Interviewer: Which surface of the target, a bacterial RidA family protein, does this 85-residue minibinder cover? These are the sequences.

Target: MQRVQSGRPLEKQIGFSRVVVAGDLVAVSGCAPTNPDGSSAGGDDPYEQARACLEVIKTALETAGAGLEDVYRTRMYILRAGDSKAVGRAHAEYFAGHPPASTMIVVKELLRPEWLVEIEADARVNLR

Starting binder: HVETPEEIDQRQLAAIIAVRRLLYKIKKLDSPAAKEQLEGPRGRLERLLDRFESGEPATNADERAIAALEREVDAVVAAVEAANQ

Backbone model:
Amino acid sequence: MQRVQSGRPLEKQIGFSRVVVAGDLVAVSGCAPTNPDGSSAGGDDPYEQARACLEVIKTALETAGAGLEDVYRTRMYILRAGDSKAVGRAHAEYFAGHPPASTMIVVKELLRPEWLVEIEADARVNLR
Amino acid sequence: HVETPEEIDQRQLAAIIAVRRLLYKIKKLDSPAAKEQLEGPRGRLERLLDRFESGEPATNADERAIAALEREVDAVVAAVEAANQ
């Protein structure tokens, strides 16, 4: 089993990896809406925040030789039920033509007050 | 030093991931000319992946071949990115 960390401090403090590879399976830890420099992305817009989460997921998958087309499961954690259409729209755009099994639920809090959404994904490598 | 079975497994898995990453980079190139240029490297990467996925351990020579292939793939990817600027 291969574990890939992004070097973020929280990975060491809590003990998690950005990506875990087990055979042809790729598990991506929950991705918050962040820019490459680690700052929060998407402003107050849940659609833009969801896009930022999905971009982080896409980059993480690429380190393992997978892409969004290989994702079979997503889970979306949102702060406000009223944001579900906006987050769902971003998800539909990113998975156009290859929709995964998916869950969207409302949670009490995310780890930063500006975060409205966090998304995790599971994929299976298919390069042949 | 003789590698333990666990060390052999971790080395093989790291090699598989490295090869998969490079094959995905080639797959995503938006340049038919670059893909054609990389047909040789792609074939070598696919043969390495077939061997490793069949259970063959990665050797030091395999690791050097992957590193050389990585430099070759990354150079072409960088050239394509620069041309799109």

Designer: It covers the target's N-terminal strands, the end of a helix with its following loop, and the C-terminal tail. The binder's first helix makes most of the contacts, while its second meets target Arg128. Every structure and effect here is computed by structure prediction, and none is measured.

Interviewer: How does a variant with binder Asp50 mutated to Glu fare against the starting design?

Designer: It is predicted to fare worse. Asp50, on the second helix, forms a salt bridge with target Arg128. Glutamate keeps the charge and adds length, but the variant cannot be placed reliably on the target, so the cause is unclear. The start remains the running best.

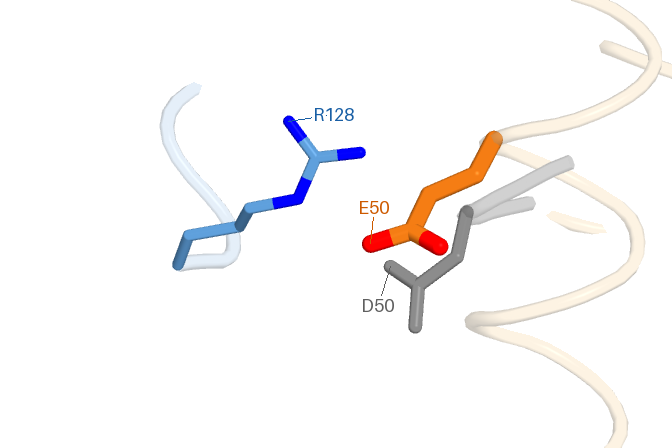
Binder Asp50 to Glu beside target Arg128, with the old side chain gray, the new one orange and the target blue. The close-ups each come from a single predicted structure, whose polar contacts are dashed; the discussion ignores those that don't recur across predictions.

Interviewer: What consequence does Lys28 to Ala have for binding?

Designer: Predicted binding becomes weaker. Lys28, on the first helix, only grazes target Glu69, and the alanine variant has no dependable placement. Opposite charges attract even without close contact, which may be what alanine gives up. Lys28 stays.

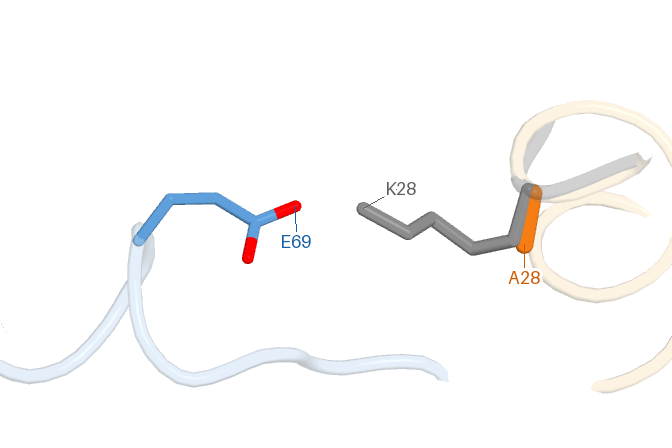
Lys28 to Ala near target Glu69, with the variant laid onto the earlier design's pose.

Interviewer: Does the Gln12 to Arg variant outperform the running best?

Designer: In the prediction it does, and it becomes the new running best. Neither side chain at this first-helix position keeps a steady hold on the target in these designs, so the contacts do not explain the gain.

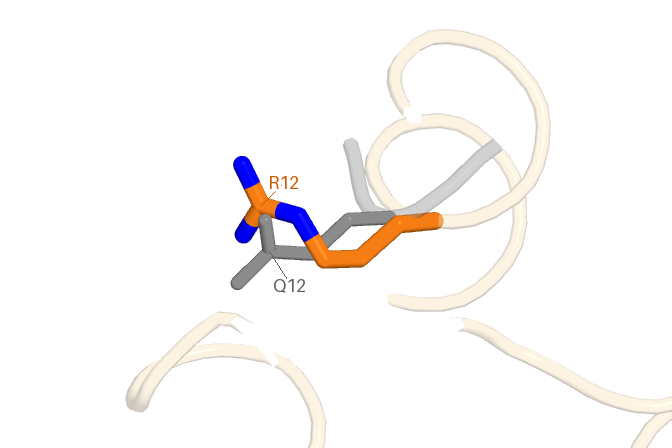
Gln12 to Arg, with no target residue close enough to be drawn.

Interviewer: Any binding penalty or bonus from Ile16 to Phe?

Designer: A predicted bonus, so the mutation is carried forward. Ile16 makes no lasting contact, whereas phenylalanine rests against target Gln2 and Val21. The larger ring probably spans a gap between the first helix and the target's strands.

Its neighbours rearrange too. Binder Arg12 gains a hydrogen bond to target Gln2, and binder Arg20 meets target Val21. Binder Ile17 shifts from target Gln2 and Val21 to Val4, while binder Leu13 leaves target Met1.

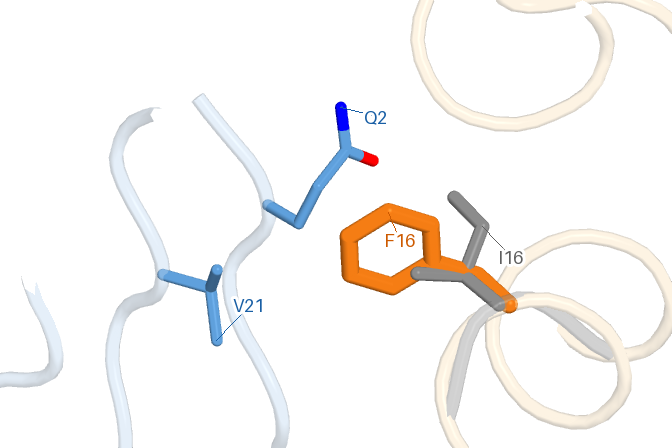
Ile16 to Phe beside target Gln2 and Val21, with the old binder laid onto the new pose.

Interviewer: What is the prediction for complex formation with Glu36 to Lys?

Designer: It is essentially unaffected. This second-helix position engages the target with neither side chain, which probably explains why reversing its charge matters so little. The running best keeps Glu36.

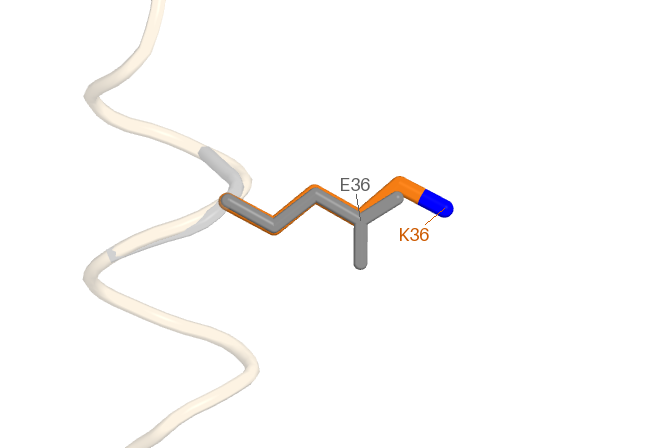
Glu36 to Lys, with no target residue within drawing range.

Interviewer: What is the expected binding outcome of Phe16 to Tyr?

Designer: Likely comparable to the running best. Both rings lie against target Gln2 and Val21, although a backbone hydrogen bond between binder Glu53 and target Gln2 disappears. The ring seems to be the useful part, with no net benefit from the hydroxyl. Phe16 stays.

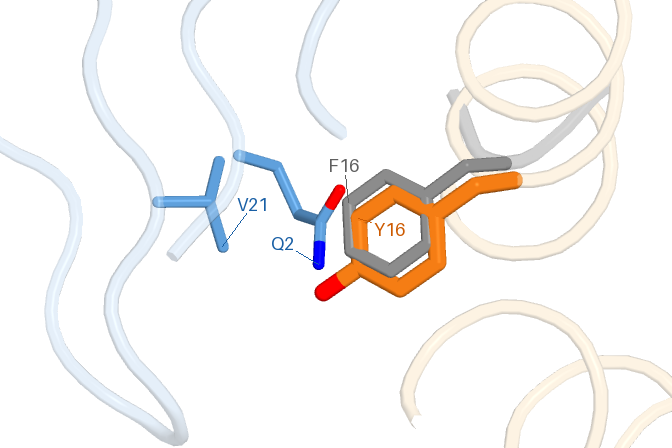
Phe16 to Tyr beside target Gln2 and Val21.

Interviewer: How does the Arg21 to Tyr variant fare?

Designer: It fares worse in the prediction, so Arg21 is retained. Arginine leans on Thr63 in the target's helix, while tyrosine meets target Glu62 instead. Binder Tyr24 also loses its hydrogen bond to target Asp70 and its packing against that residue and target Val125. The stiff ring may unsettle this neighbour one helical turn away.

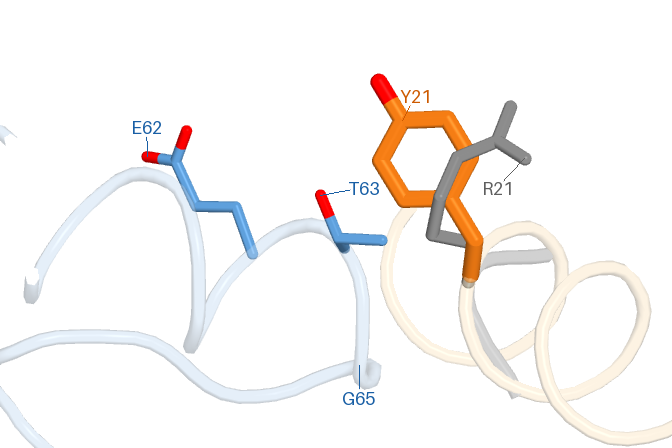
Arg21 to Tyr with target Glu62, Thr63 and Gly65.

Interviewer: What does Asn60 to Asp do to binding?

Designer: Modelled binding is about unchanged. The position lies on the third helix, and neither the amide nor the acid has a regular partner on the target, so the added charge presumably has little to act on. Asn60 stays.

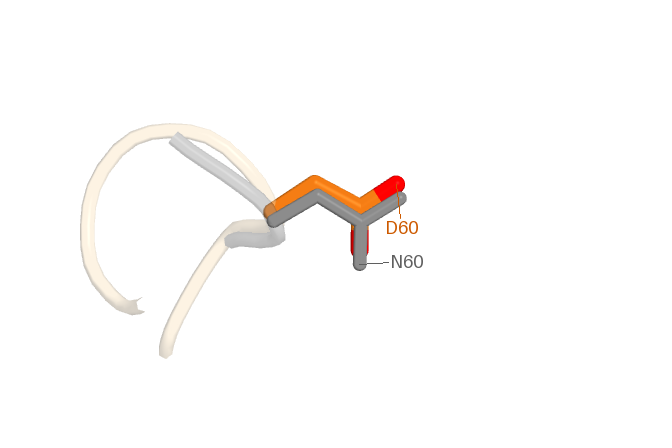
Asn60 to Asp, with no target residue near enough to show.

Interviewer: Does the Asp50 to Pro variant outperform the running best?

Designer: No, its predicted performance is on par, and Asp50 stays. Proline gives up the salt bridge to target Arg128. Binder Leu49 also loses touch with that arginine, and binder Lys27 loses a hydrogen bond to the backbone of target Asn126. These contacts appear dispensable in this design, so a lost salt bridge alone is a poor explanation for the earlier glutamate result.

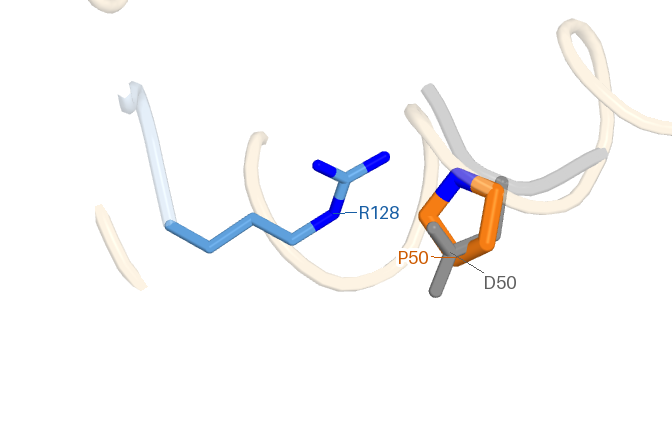
Asp50 to Pro beside target Arg128.

Interviewer: Any penalty or bonus from Arg20 to Lys?

Designer: A large predicted penalty. Arg20, midway along the first helix, sits against target Val21 and Leu127 and donates a hydrogen bond to the backbone of target Ala64. Lysine touches all three and keeps the charge, but lacks the hydrogen bond. That suggests the site needs the reach and geometry of arginine's guanidinium group. Arg20 stays.

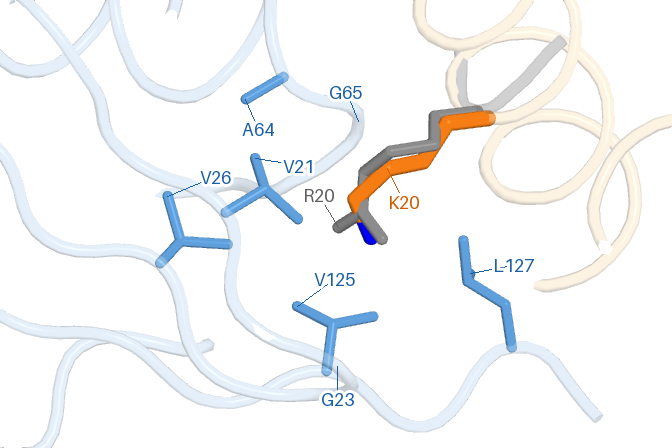
Arg20 to Lys among target residues including Val21, Ala64 and Leu127.

Interviewer: How is Lys27 to Ile predicted to affect complex formation?

Designer: It leaves it much the same. Lys27 lies against target Val125 and bonds to the backbone of target Asn126, whereas isoleucine only brushes target Asn126 and Leu127. This hold on the tail seems to add little. The running best is unchanged.

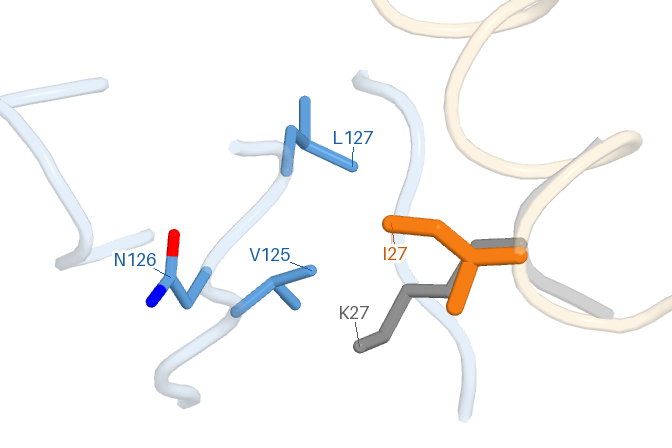
Lys27 to Ile with target Val125, Asn126 and Leu127.

Interviewer: What outcome is expected for Arg20 to Trp?

Designer: Binding is likely to be severely impaired, and the mutation is dropped. Where arginine fits against target Val21, Ala64 and Leu127, tryptophan yields no trustworthy arrangement of the complex. Its bulky, rigid ring plausibly cannot reach the target backbone as arginine does.

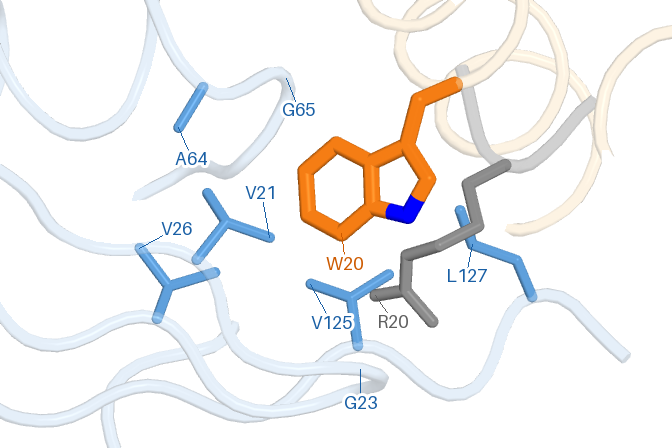
Arg20 to Trp among target residues including Val21, Ala64 and Leu127.

Interviewer: How does the Ile17 to Phe variant fare?

Designer: It is predicted to fare better and becomes the running best. Ile17 touches target Val4 and Thr63. Phenylalanine keeps the first contact and trades the second for target Val21 and Ala64, while binder Arg21 gains a hydrogen bond to the backbone of target Thr63. The broad ring probably covers the nonpolar patch between the target's strands and helix more fully.

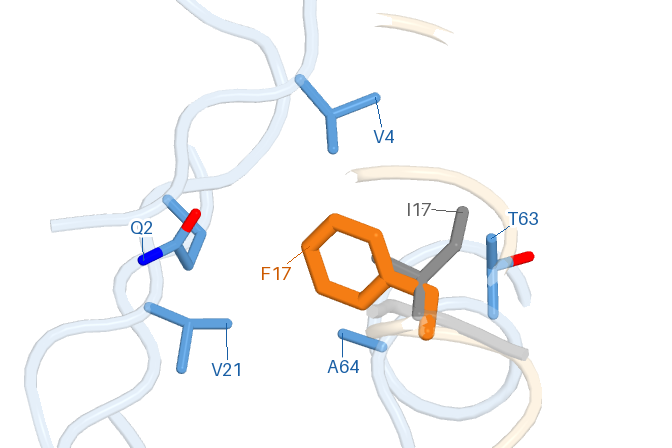
Ile17 to Phe with target Gln2, Val4, Val21, Thr63 and Ala64.

Interviewer: What consequence does Phe17 to Asn have?

Designer: Computed binding becomes weaker. The ring's packing against target Val4, Val21 and Ala64 gives way to glancing contact with target Val4, Thr63 and Ala64. Asparagine is probably too small and polar for this patch, so Phe17 stays.

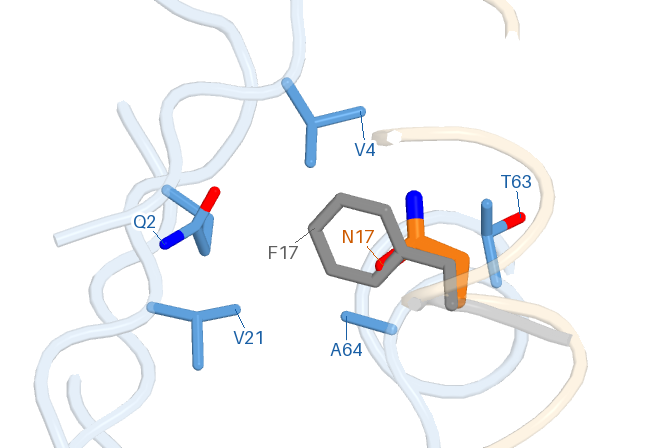
Phe17 to Asn with target Gln2, Val4, Val21, Thr63 and Ala64.

Interviewer: Does the Leu13 to Gln variant outperform the running best?

Designer: No, the two are predicted to be about level. Leucine rests on target Gln2, while glutamine forms a hydrogen bond to the backbone of target Arg3. Binder Phe17 gains contact with that arginine, but binder Glu53 loses its backbone hydrogen bond with target Gln2. The changes may simply cancel, and Leu13 stays.

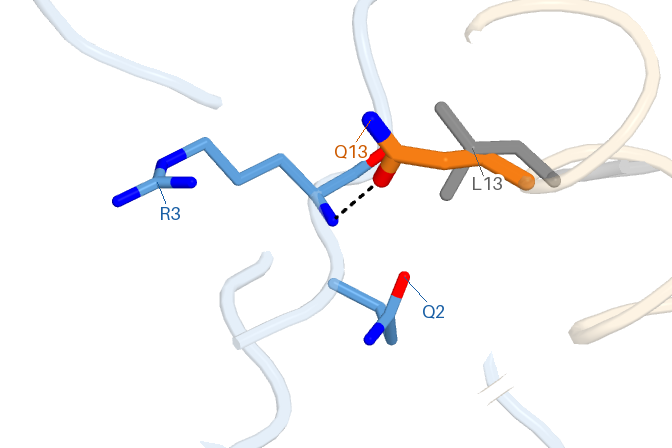
Leu13 to Gln beside target Gln2 and Arg3.

Interviewer: Any penalty or bonus from Phe16 to Ile?

Designer: A large penalty is predicted, so Phe16 is kept. Isoleucine still touches target Gln2 but no longer reaches target Val21, and binder Arg12 and Glu53 both lose their hydrogen bonds with that glutamine. Together with the tyrosine result, this suggests that an aromatic ring here both fills space and steadies nearby polar contacts.

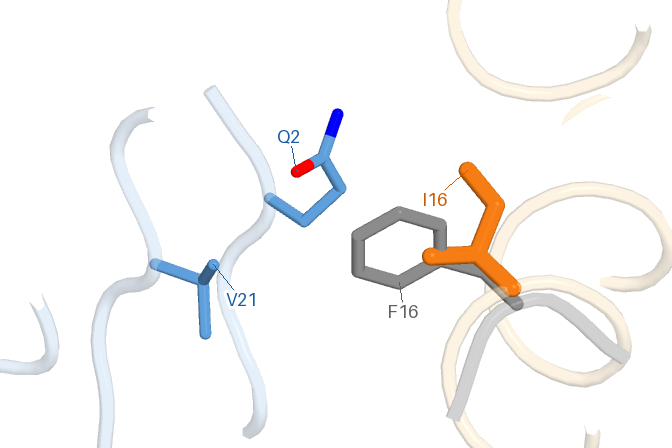
Phe16 to Ile beside target Gln2 and Val21.

Interviewer: What is the prediction for complex formation with Tyr24 to Leu?

Designer: It is predicted to be strongly disfavoured. Tyr24 lies across the target's Gly65, Ala66 and Gly67 loop and touches target Asp70, Val125 and Leu127. It also forms hydrogen bonds to target Asp70 and the Gly67 backbone. Leucine retains only the packing against target Gly65, Ala66 and Leu127. Binder Arg20 also loses target Val21, and binder Lys27 loses target Val125.

Glycines leave the backbone exposed, which likely suits a flat ring tipped with a hydroxyl, though this mutation cannot separate the two features. Tyr24 stays.

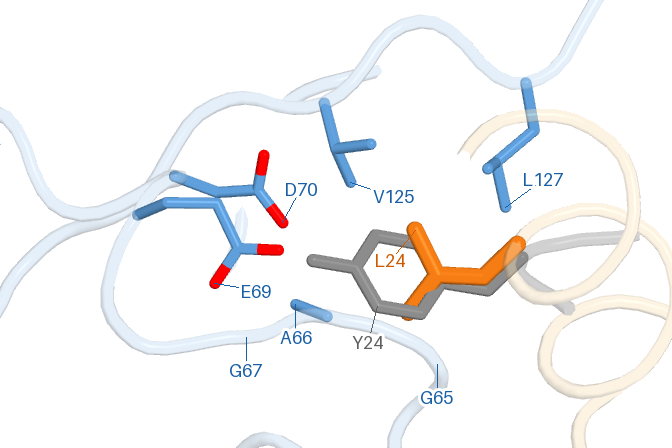
Tyr24 to Leu with target Gly65, Ala66, Gly67, Glu69, Asp70, Val125 and Leu127.

Interviewer: Which design ranks best overall?

Designer: The one carrying Gln12 to Arg, Ile16 to Phe and Ile17 to Phe. It is predicted to bind far better than the start, with a confidently modelled interface.

Its sequence is: HVETPEEIDQRRLAAFFAVRRLLYKIKKLDSPAAKEQLEGPRGRLERLLDRFESGEPATNADERAIAALEREVDAVVAAVEAANQ

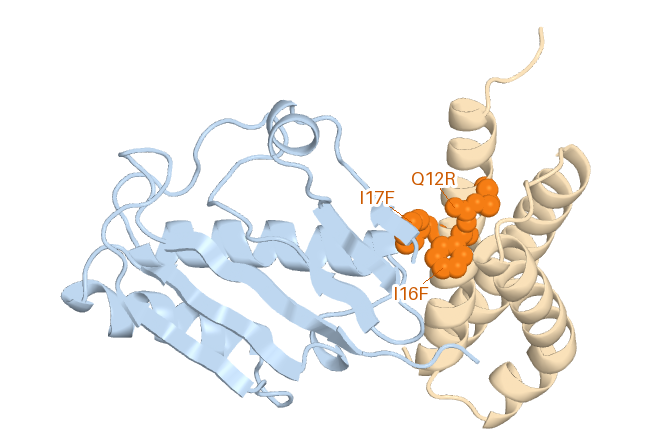
The whole final complex, with the target pale blue, the binder pale orange and the side chains that differ from the start as orange spheres.

Interviewer: What does this target want from a binder?

Designer: The predictions favour an interface carried by the binder's first helix. Position 16 wants an aromatic ring, Phe or Tyr, against target Gln2 and Val21, and position 17 wants Phe over target Val4, Val21 and Ala64. Position 20 wants Arg to reach the backbone of target Ala64, and position 24 wants Tyr to cover the glycine-rich loop and bond to target Asp70.

In support, they favour binder Arg12 near target Gln2, binder Arg21 at target Thr63, and binder Lys28, which forms a salt bridge with target Glu69 in the final design. Binder positions 13, 27, 36 and 60 tolerate the mutations tried, while position 50 accepts Pro but fares worse with Glu in the starting design.

Above all, the predictions argue against shrinking the rings at 16, 17 and 24, putting Tyr at 21, or replacing Arg20, even with a side chain of the same charge.